# Changing a nanobody against thioredoxin, residue by residue

The target is thioredoxin from Callosobruchus maculatus.

Target sequence: MVTPVKGKEELESHLRSAGKKLVVVEFYASWCHTCQKMGQKFEEVKNEFPDVIFLKVDVDENVELSQEYEITNMPTYILFKRNEVVGSFTGNKVETLSKLITQKLLGQN

Starting nanobody, numbered sequentially along the chain: QVQLQESGGGLVQAGGSLRLSCTVSGRTFDAFSMGWFRQAAGKGREFVAAMNSDDDTFYHTDSVKGRFTISKDSAKNTMYLQMNSLKPEDTAVYYCAHVLFDGDDPESVGVLNWGQGTQVTVSS

In silico complex, binder last:
């Protein structure tokens, strides 16, 4: 359901093809229990926002991306609009993520 | 890519002190969480201590916390592990690492990449 991304070039391709759509990228690891708990909820958020592009990045397979976006705690969600970071969220509360997505869709920062 | 280089290992007698250094290149150190792990002969790598990007520090056990101190010098892009009251069981290869945390749990620490390691040998 949520599209996995492997490597910087694939991420950049998704960002370019997104146009004006909001892109939400989850950084996660298989060893991360908080990420496991959030995984199903993240799929449900995807269904709530059909006009938003949702991607996921396994940090163990994407060291360079994880370093570029300065990931420190997982899961981390980075939001992009027009190829630029417009927000981020680290944590385990799906409601906070949904509120952030809503804010960025409405143009509120 | 971030490069990590340890130094400062060596031979020291029990009860002595040693300071390890880890120099970070490729990106600014302050943007990362960093840590120290160690590996004794025939054992797996064991978490020792970490420092997040907000300078909070985390130690594996109270015994390490009482003897070891993690610190940094942001101007030199260098992390340190000051090791005091060394014991023979501290003998290991010490690795610095770029670390990640599971949520806010400092006990659940993963590693994005490792340094080359520096040997610490504590004789009785």

Every structure and effect described here is computed rather than measured, with each effect resting on how a structure prediction model rates the interface.

## Design 1: F101P

The starting nanobody is the first parent. Its F101, in CDR3, forms backbone-to-backbone hydrogen bonds with target T72 and M74. With proline here, predicted affinity is far lower, and the parent stays.

The model finds no reliable binding position. Proline lacks an amide hydrogen and restricts the backbone, so it probably disrupts this pairing of main chains.

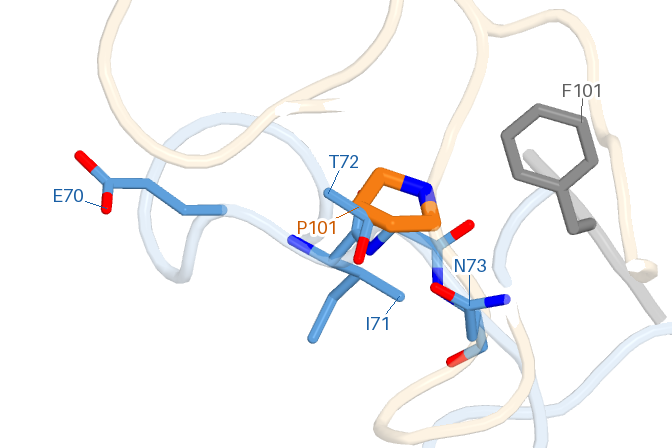
F101P laid onto the parent's pose, with the old side chain in gray, the new one in orange and target E70, I71, T72 and N73 in blue. Each close-up shows one of several predicted models, with close polar atoms joined by dashes; some don't hold up in repeat predictions, and the text doesn't count them.

## Design 2: R27I + D104P

R27 in CDR1 only grazes target Q67 and E68, and D104 in CDR3 only grazes target N73. The pair comes out far behind in the prediction and is dropped.

The nanobody can no longer be placed with confidence. Losing a charge or stiffening CDR3 could be responsible, but the two changes cannot be judged separately.

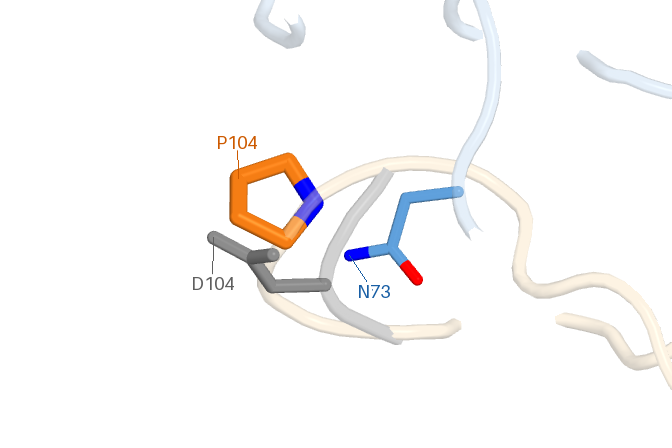
The D104P change beside target N73.

## Design 3: D102L

D102 in CDR3 rests against target C32 and hydrogen-bonds to the backbone of H33 and T34, as well as to the T34 side chain. Leucine is predicted to diminish binding greatly, so aspartate stays.

No dependable complex emerges. A carboxylate suits the exposed backbone amides at the start of a helix, and leucine, though similar in shape, would presumably leave them without a partner.

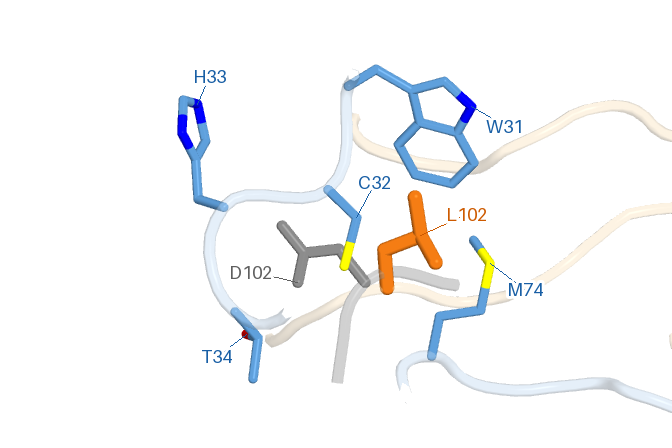
D102L laid onto the parent's pose, with target W31, C32, H33, T34 and M74.

## Design 4: S53I

S53 in CDR2 makes only marginal contact with target T72. The predicted effect of isoleucine is strongly negative, and the parent is kept.

The binding position becomes uncertain. So faint a contact does not explain the loss, although a branched, nonpolar side chain may fit poorly at this polar edge.

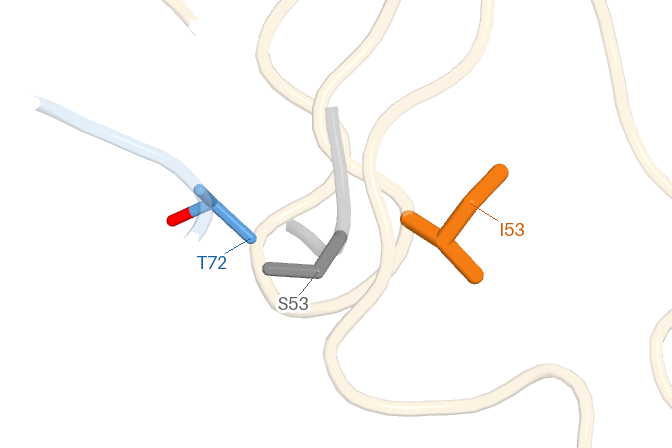
S53I next to target T72.

## Design 5: R27K + D102S

The nanobody's R27 brushes target Q67 and E68, while its D102 touches target C32 and hydrogen-bonds to H33 and T34. Together the changes are computed to be highly unfavorable, and neither is retained.

There is no trustworthy structure to inspect. Lysine preserves the positive charge, whereas serine gives up aspartate's charge and reach. Design 3 makes D102S the likelier cause, without proving it.

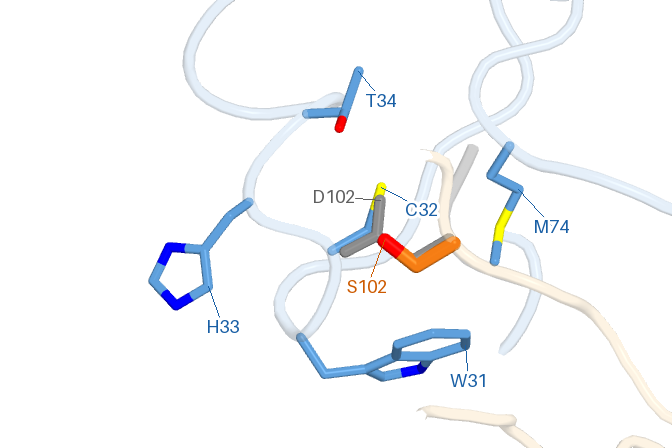
The D102S change among target W31, C32, H33, T34 and M74.

## Design 6: H98L

H98, at the base of CDR3, lies against target Q67 and hydrogen-bonds to it. Predicted affinity is much lower with leucine, so the parent stands.

The model cannot settle on a complex. Leucine has neither a flat ring nor a hydrogen-bonding side chain, and the position may need one or both.

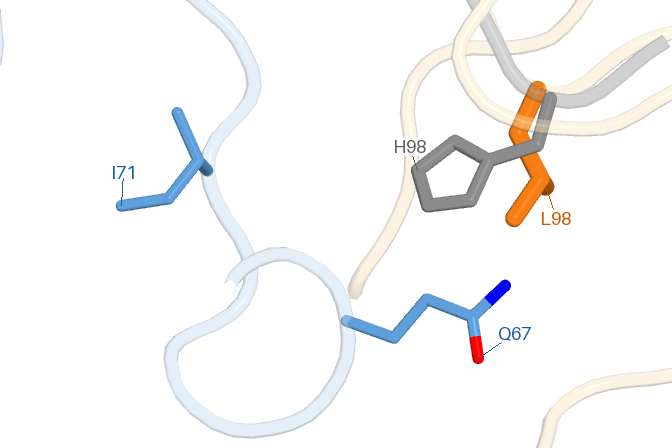
H98L near target Q67 and I71.

## Design 7: N52I + F101L

N52 in CDR2 has no consistent target contact, and F101 in CDR3 pairs its backbone with target T72 and M74. This design falls far behind in the prediction and is set aside.

Its placement is too uncertain to read contacts from. Leucine can still form backbone hydrogen bonds, so the cause may be the missing aromatic ring, the nonpolar residue in CDR2, or both.

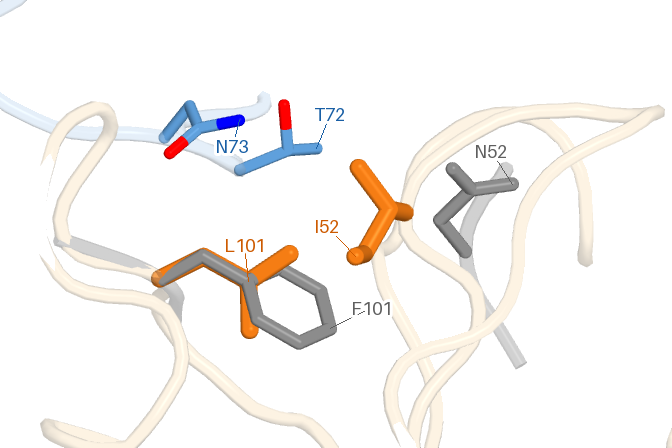
F101L and N52I with target T72 and N73.

## Design 8: A31H

A31 in CDR1 sits against target E70. Histidine is predicted to boost binding, and this design becomes the parent.

H31 keeps the contact with target E70. In CDR2, S53 gains a hydrogen bond to target T72, and D54 settles against the same residue. A larger, polar side chain plausibly suits the glutamate better than a methyl group does, and the CDR2 contacts may contribute.

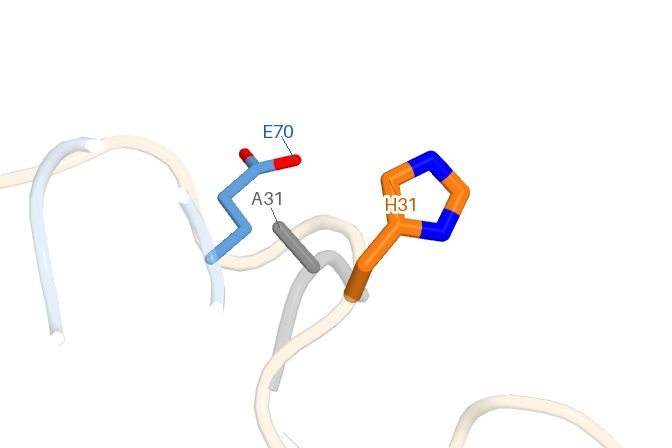
A31H beside target E70.

## Design 9: T28R

T28 in CDR1 makes no lasting contact with the target. Predicted affinity is higher with arginine, so T28R joins A31H in the parent.

R28 makes no lasting contact either. The nanobody's D102 gains contact with target H33, while S53 and D54 lose their links to target T72 and N73. These shifts do not clearly explain the gain. Long-range attraction to the target's acidic E64, E68 and E70 is one possibility.

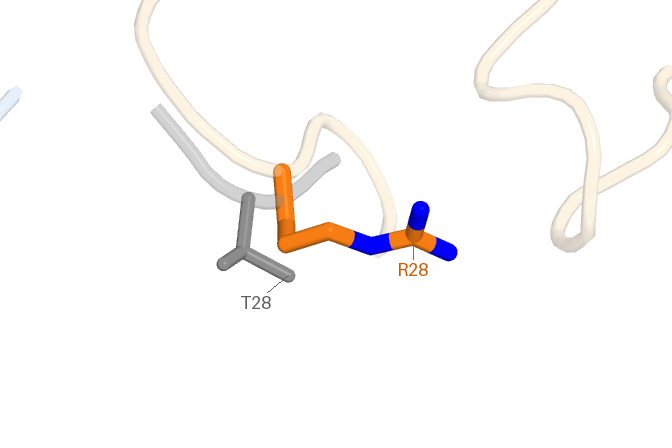
T28R, with no target residue close enough to be drawn.

## Design 10: S108E

S108 in CDR3 lightly brushes target W31. Glutamate has a negative predicted effect and is not carried forward.

E108 touches the tryptophan just as faintly, so the contacts offer no explanation. A longer, charged side chain may be awkward to accommodate here while gaining no partner in return.

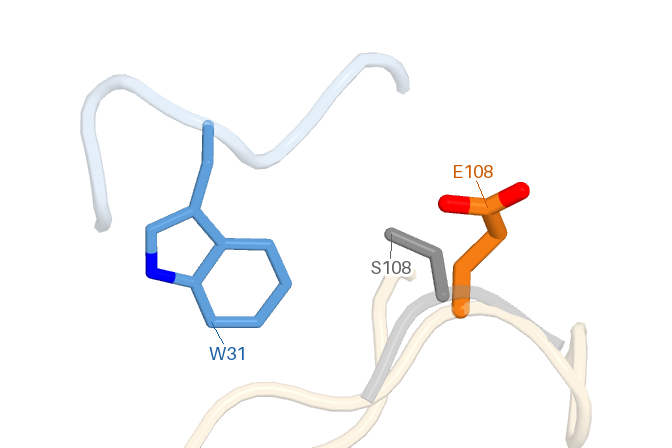
S108E near target W31.

## Design 11: F101L + G103V

In the parent, F101 bonds through its backbone to target T72 and M74 and also leans on N73. G103 makes a backbone hydrogen bond with target M74. The combination is computed to be unfavorable, and the parent stays.

The backbone bonds survive, and V103 reaches target T34, N73, M74 and G91. However, L101 loses the contact with target N73, and the nanobody's R27 and F32 lose theirs with target E68 and Q67, respectively. This design alone cannot show which change carries the cost.

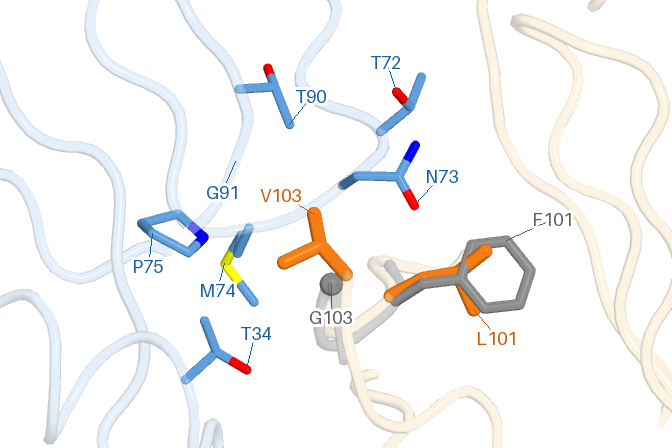
G103V and F101L with target T34, T72, N73, M74, P75, T90 and G91.

## Design 12: L112Y

L112 in CDR3 nestles against target V59 and V63. With tyrosine, the design comes out far behind in the prediction, so leucine remains.

Y112 contacts target V63, S66 and Q67 and hydrogen-bonds to the I71 backbone, but no longer meets V59. The nanobody's R27 and F32 also lose contact with target E68 and Q67. The larger ring probably crowds this helix, and a new hydrogen bond need not make up for a poorer hydrophobic fit.

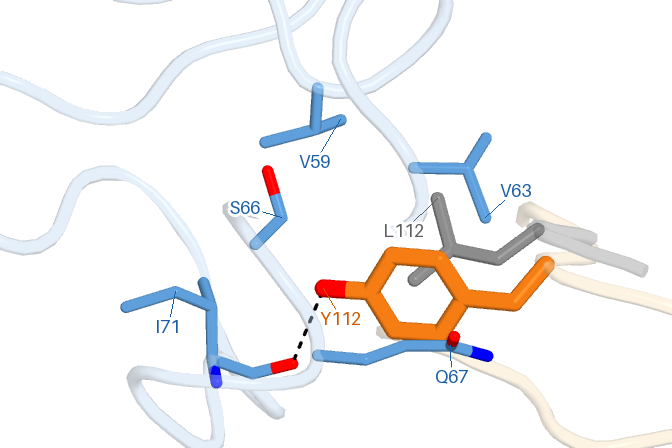
L112Y among target V59, V63, S66, Q67 and I71.

## Design 13: L100Y

L100 in CDR3 occupies a largely hydrophobic patch formed by target W31, V59, I71, T72 and M74. Tyrosine is predicted to diminish binding sharply and is not kept.

Y100 gains a hydrogen bond to target D60 but loses contact with I71, and the nanobody's L112 parts from target V63. The patch appears to suit leucine's compact, branched shape better than a long ring with a polar tip.

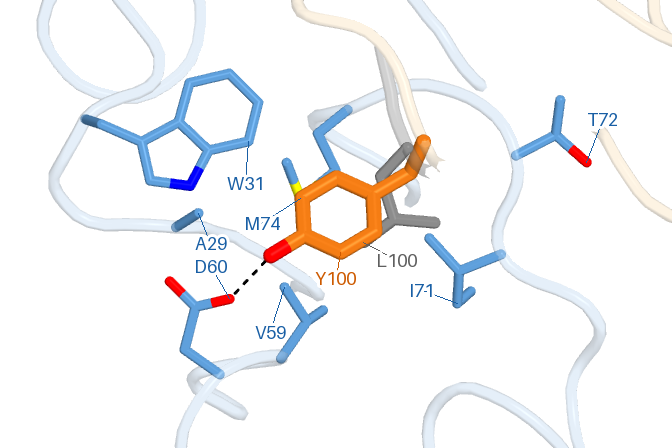
L100Y with target A29, W31, V59, D60, I71, T72 and M74.

## Design 14: L100Y + S108E

The parent's L100 contacts target W31, V59, I71, T72 and M74, while its S108 skims target W31. Predicted affinity is far lower with both replaced, leaving the parent unchanged.

Y100 hydrogen-bonds to target W31 and D60 but again misses I71, and E108 remains at the fringe. Each change is unfavorable alone, and there is no sign that either rescues the other.

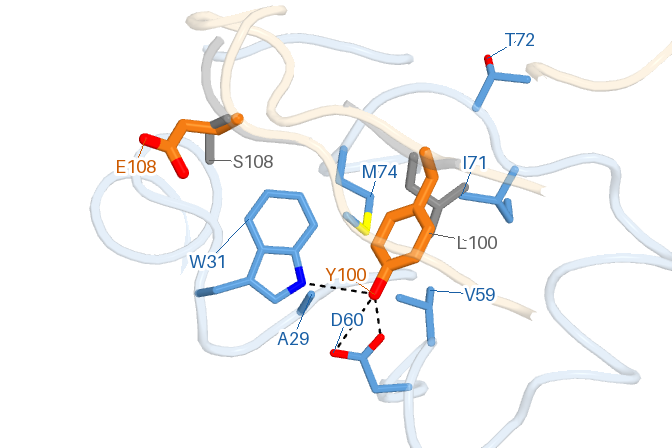
L100Y and S108E with target residues including W31, V59, D60 and I71.

## Design 15: G103V

G103 in CDR3 has no side chain and meets target M74 through a backbone hydrogen bond. The predicted effect of valine is positive, and G103V enters the parent.

V103 preserves that bond and fits against target T34, N73, M74, T90 and G91, probably filling space that glycine leaves empty. The nanobody's Q1 and V2 also gain interactions with target V63 and Q67. Design 11 differs from this one only by F101L, which points to the loss of phenylalanine as the cost there.

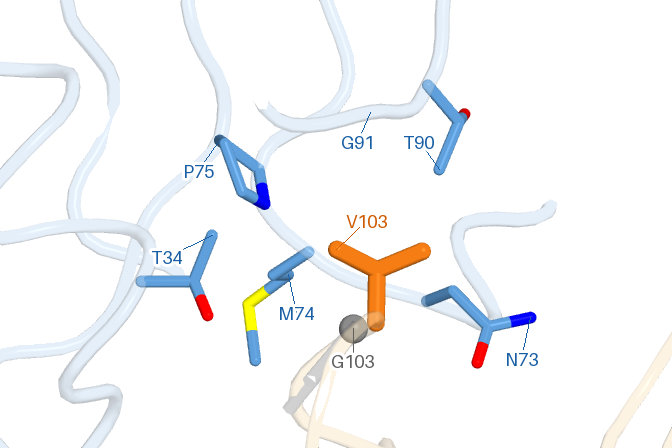
G103V among target T34, N73, M74, P75, T90 and G91.

## Design 16: L100Y

In the parent that now carries V103, L100 still lies against target W31, V59, I71, T72 and M74. Tyrosine comes out behind in the prediction, and leucine is retained.

Y100 adds contact with target A29 and hydrogen bonds to W31 and D60, while the nanobody's F32 loses touch with target Q67 and E70. Every design with Y100 gives up this position's contact with target I71, suggesting that leucine's fit matters more than the added polar bonds.

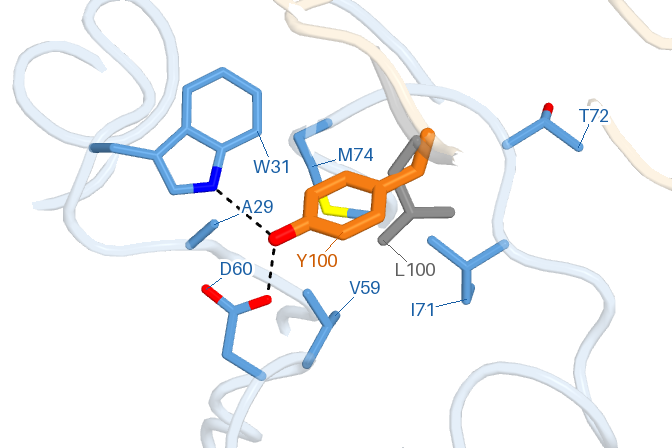
L100Y surrounded by target A29, W31, V59, D60, I71, T72 and M74.

## Design 17: S108G

The nanobody's S108 has only a glancing contact with target W31. With glycine, predicted affinity is about the same, so the parent keeps serine.

G108 is just as peripheral, and the nanobody's D104 loses a hydrogen bond to target T34 at no evident cost. The serine hydroxyl seems to contribute little.

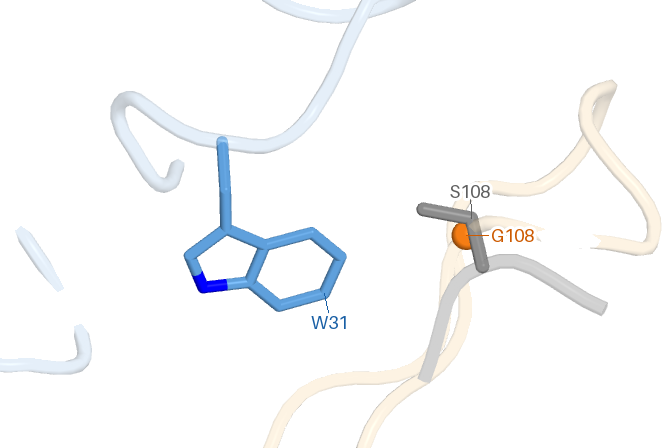
S108G near target W31.

## Design 18: S53N + H98Y

S53 in CDR2 scarcely reaches target T72, while H98 in CDR3 touches and hydrogen-bonds to target Q67. The pair is computed to be favorable, and both changes pass into the parent.

Y98 stays against target Q67 but now hydrogen-bonds to the I71 backbone, and N53 has no stable contact. In CDR1, R27 gains a salt bridge with target E70 and a hydrogen bond to the Q67 backbone. The nanobody's S33 bonds through its backbone to target T72, although its F32 loses contacts. Tyrosine offers the ring and polar group that leucine lacks in design 6, which may explain the gain, but neither change is tested alone.

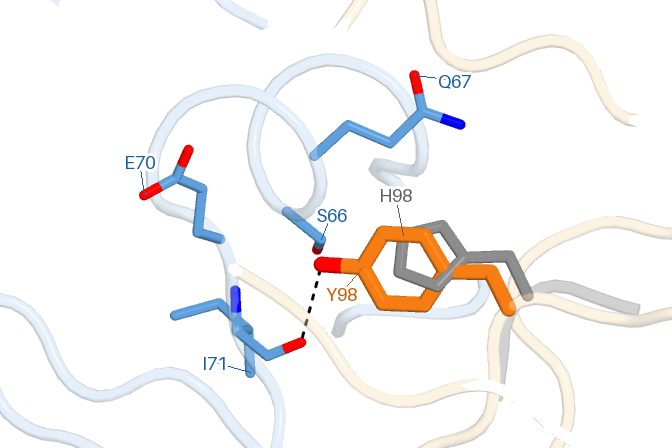
The H98Y change with target S66, Q67, E70 and I71.

## Design 19: S108I

S108 in CDR3 still only grazes target W31. The predicted effect of isoleucine is strongly negative, and the parent stands.

The model gives no reliable complex. With glycine neutral and both glutamate and isoleucine unfavorable, this position probably needs a small residue, perhaps to preserve the shape of the loop.

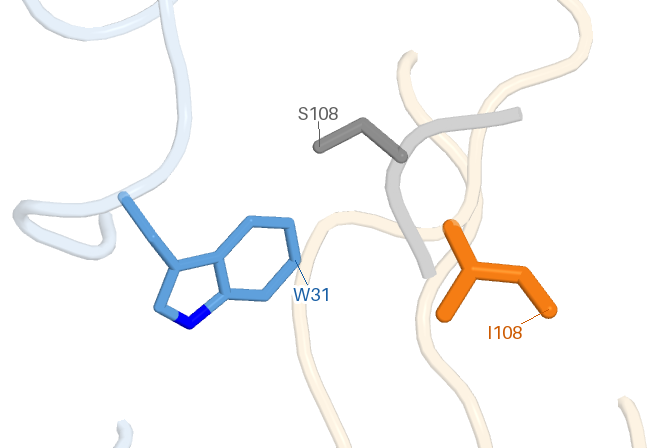
S108I laid onto the parent's pose beside target W31.

## What the predictions favor

The best overall is design 18, which carries T28R + A31H + S53N + H98Y + G103V. Its predicted affinity is far higher than that of the starting nanobody, and its interface is modelled with confidence.

Final sequence: QVQLQESGGGLVQAGGSLRLSCTVSGRRFDHFSMGWFRQAAGKGREFVAAMNNDDDTFYHTDSVKGRFTISKDSAKNTMYLQMNSLKPEDTAVYYCAYVLFDVDDPESVGVLNWGQGTQVTVSS

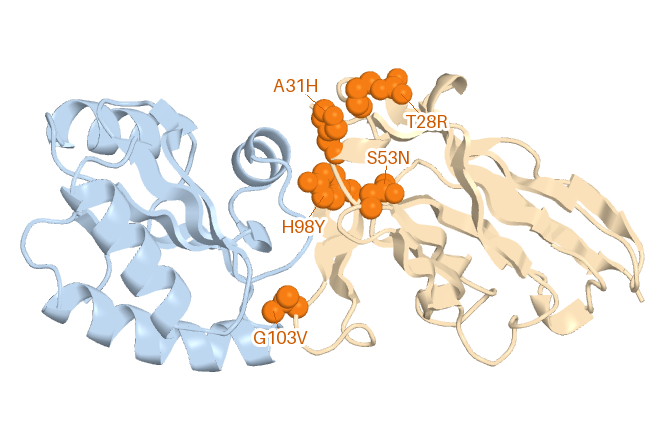
The whole final complex, with the target in pale blue, the nanobody in pale orange and the side chains that differ from the start as orange spheres.

In the predictions, CDR3 carries the interface. They favor leucine at 100 for the patch around target W31, I71 and M74, and at 112 for target V59 and V63. Position 101 does best as phenylalanine, with its backbone free to pair with target T72 and M74. Aspartate at 102 suits the helix start at target H33 and T34, and valine at 103 adds hydrophobic contact while keeping its backbone bond.

Around target Q67 and E70, the predictions favor polar partners: a hydrogen-bonding ring at nanobody position 98 and histidine at 31. The nanobody's R27 and N113 also bond to this region in the final model, and arginine at 28 helps without a steady contact. CDR2 positions 52 and 53 seem best left polar, and CDR3 position 108 small.

The predictions argue against proline or leucine at 101, leucine at 98 or 102, isoleucine at 53 and larger residues at 108. They also disfavor tyrosine at 100 or 112, where new hydrogen bonds do not appear to compensate for losing a well-fitted leucine.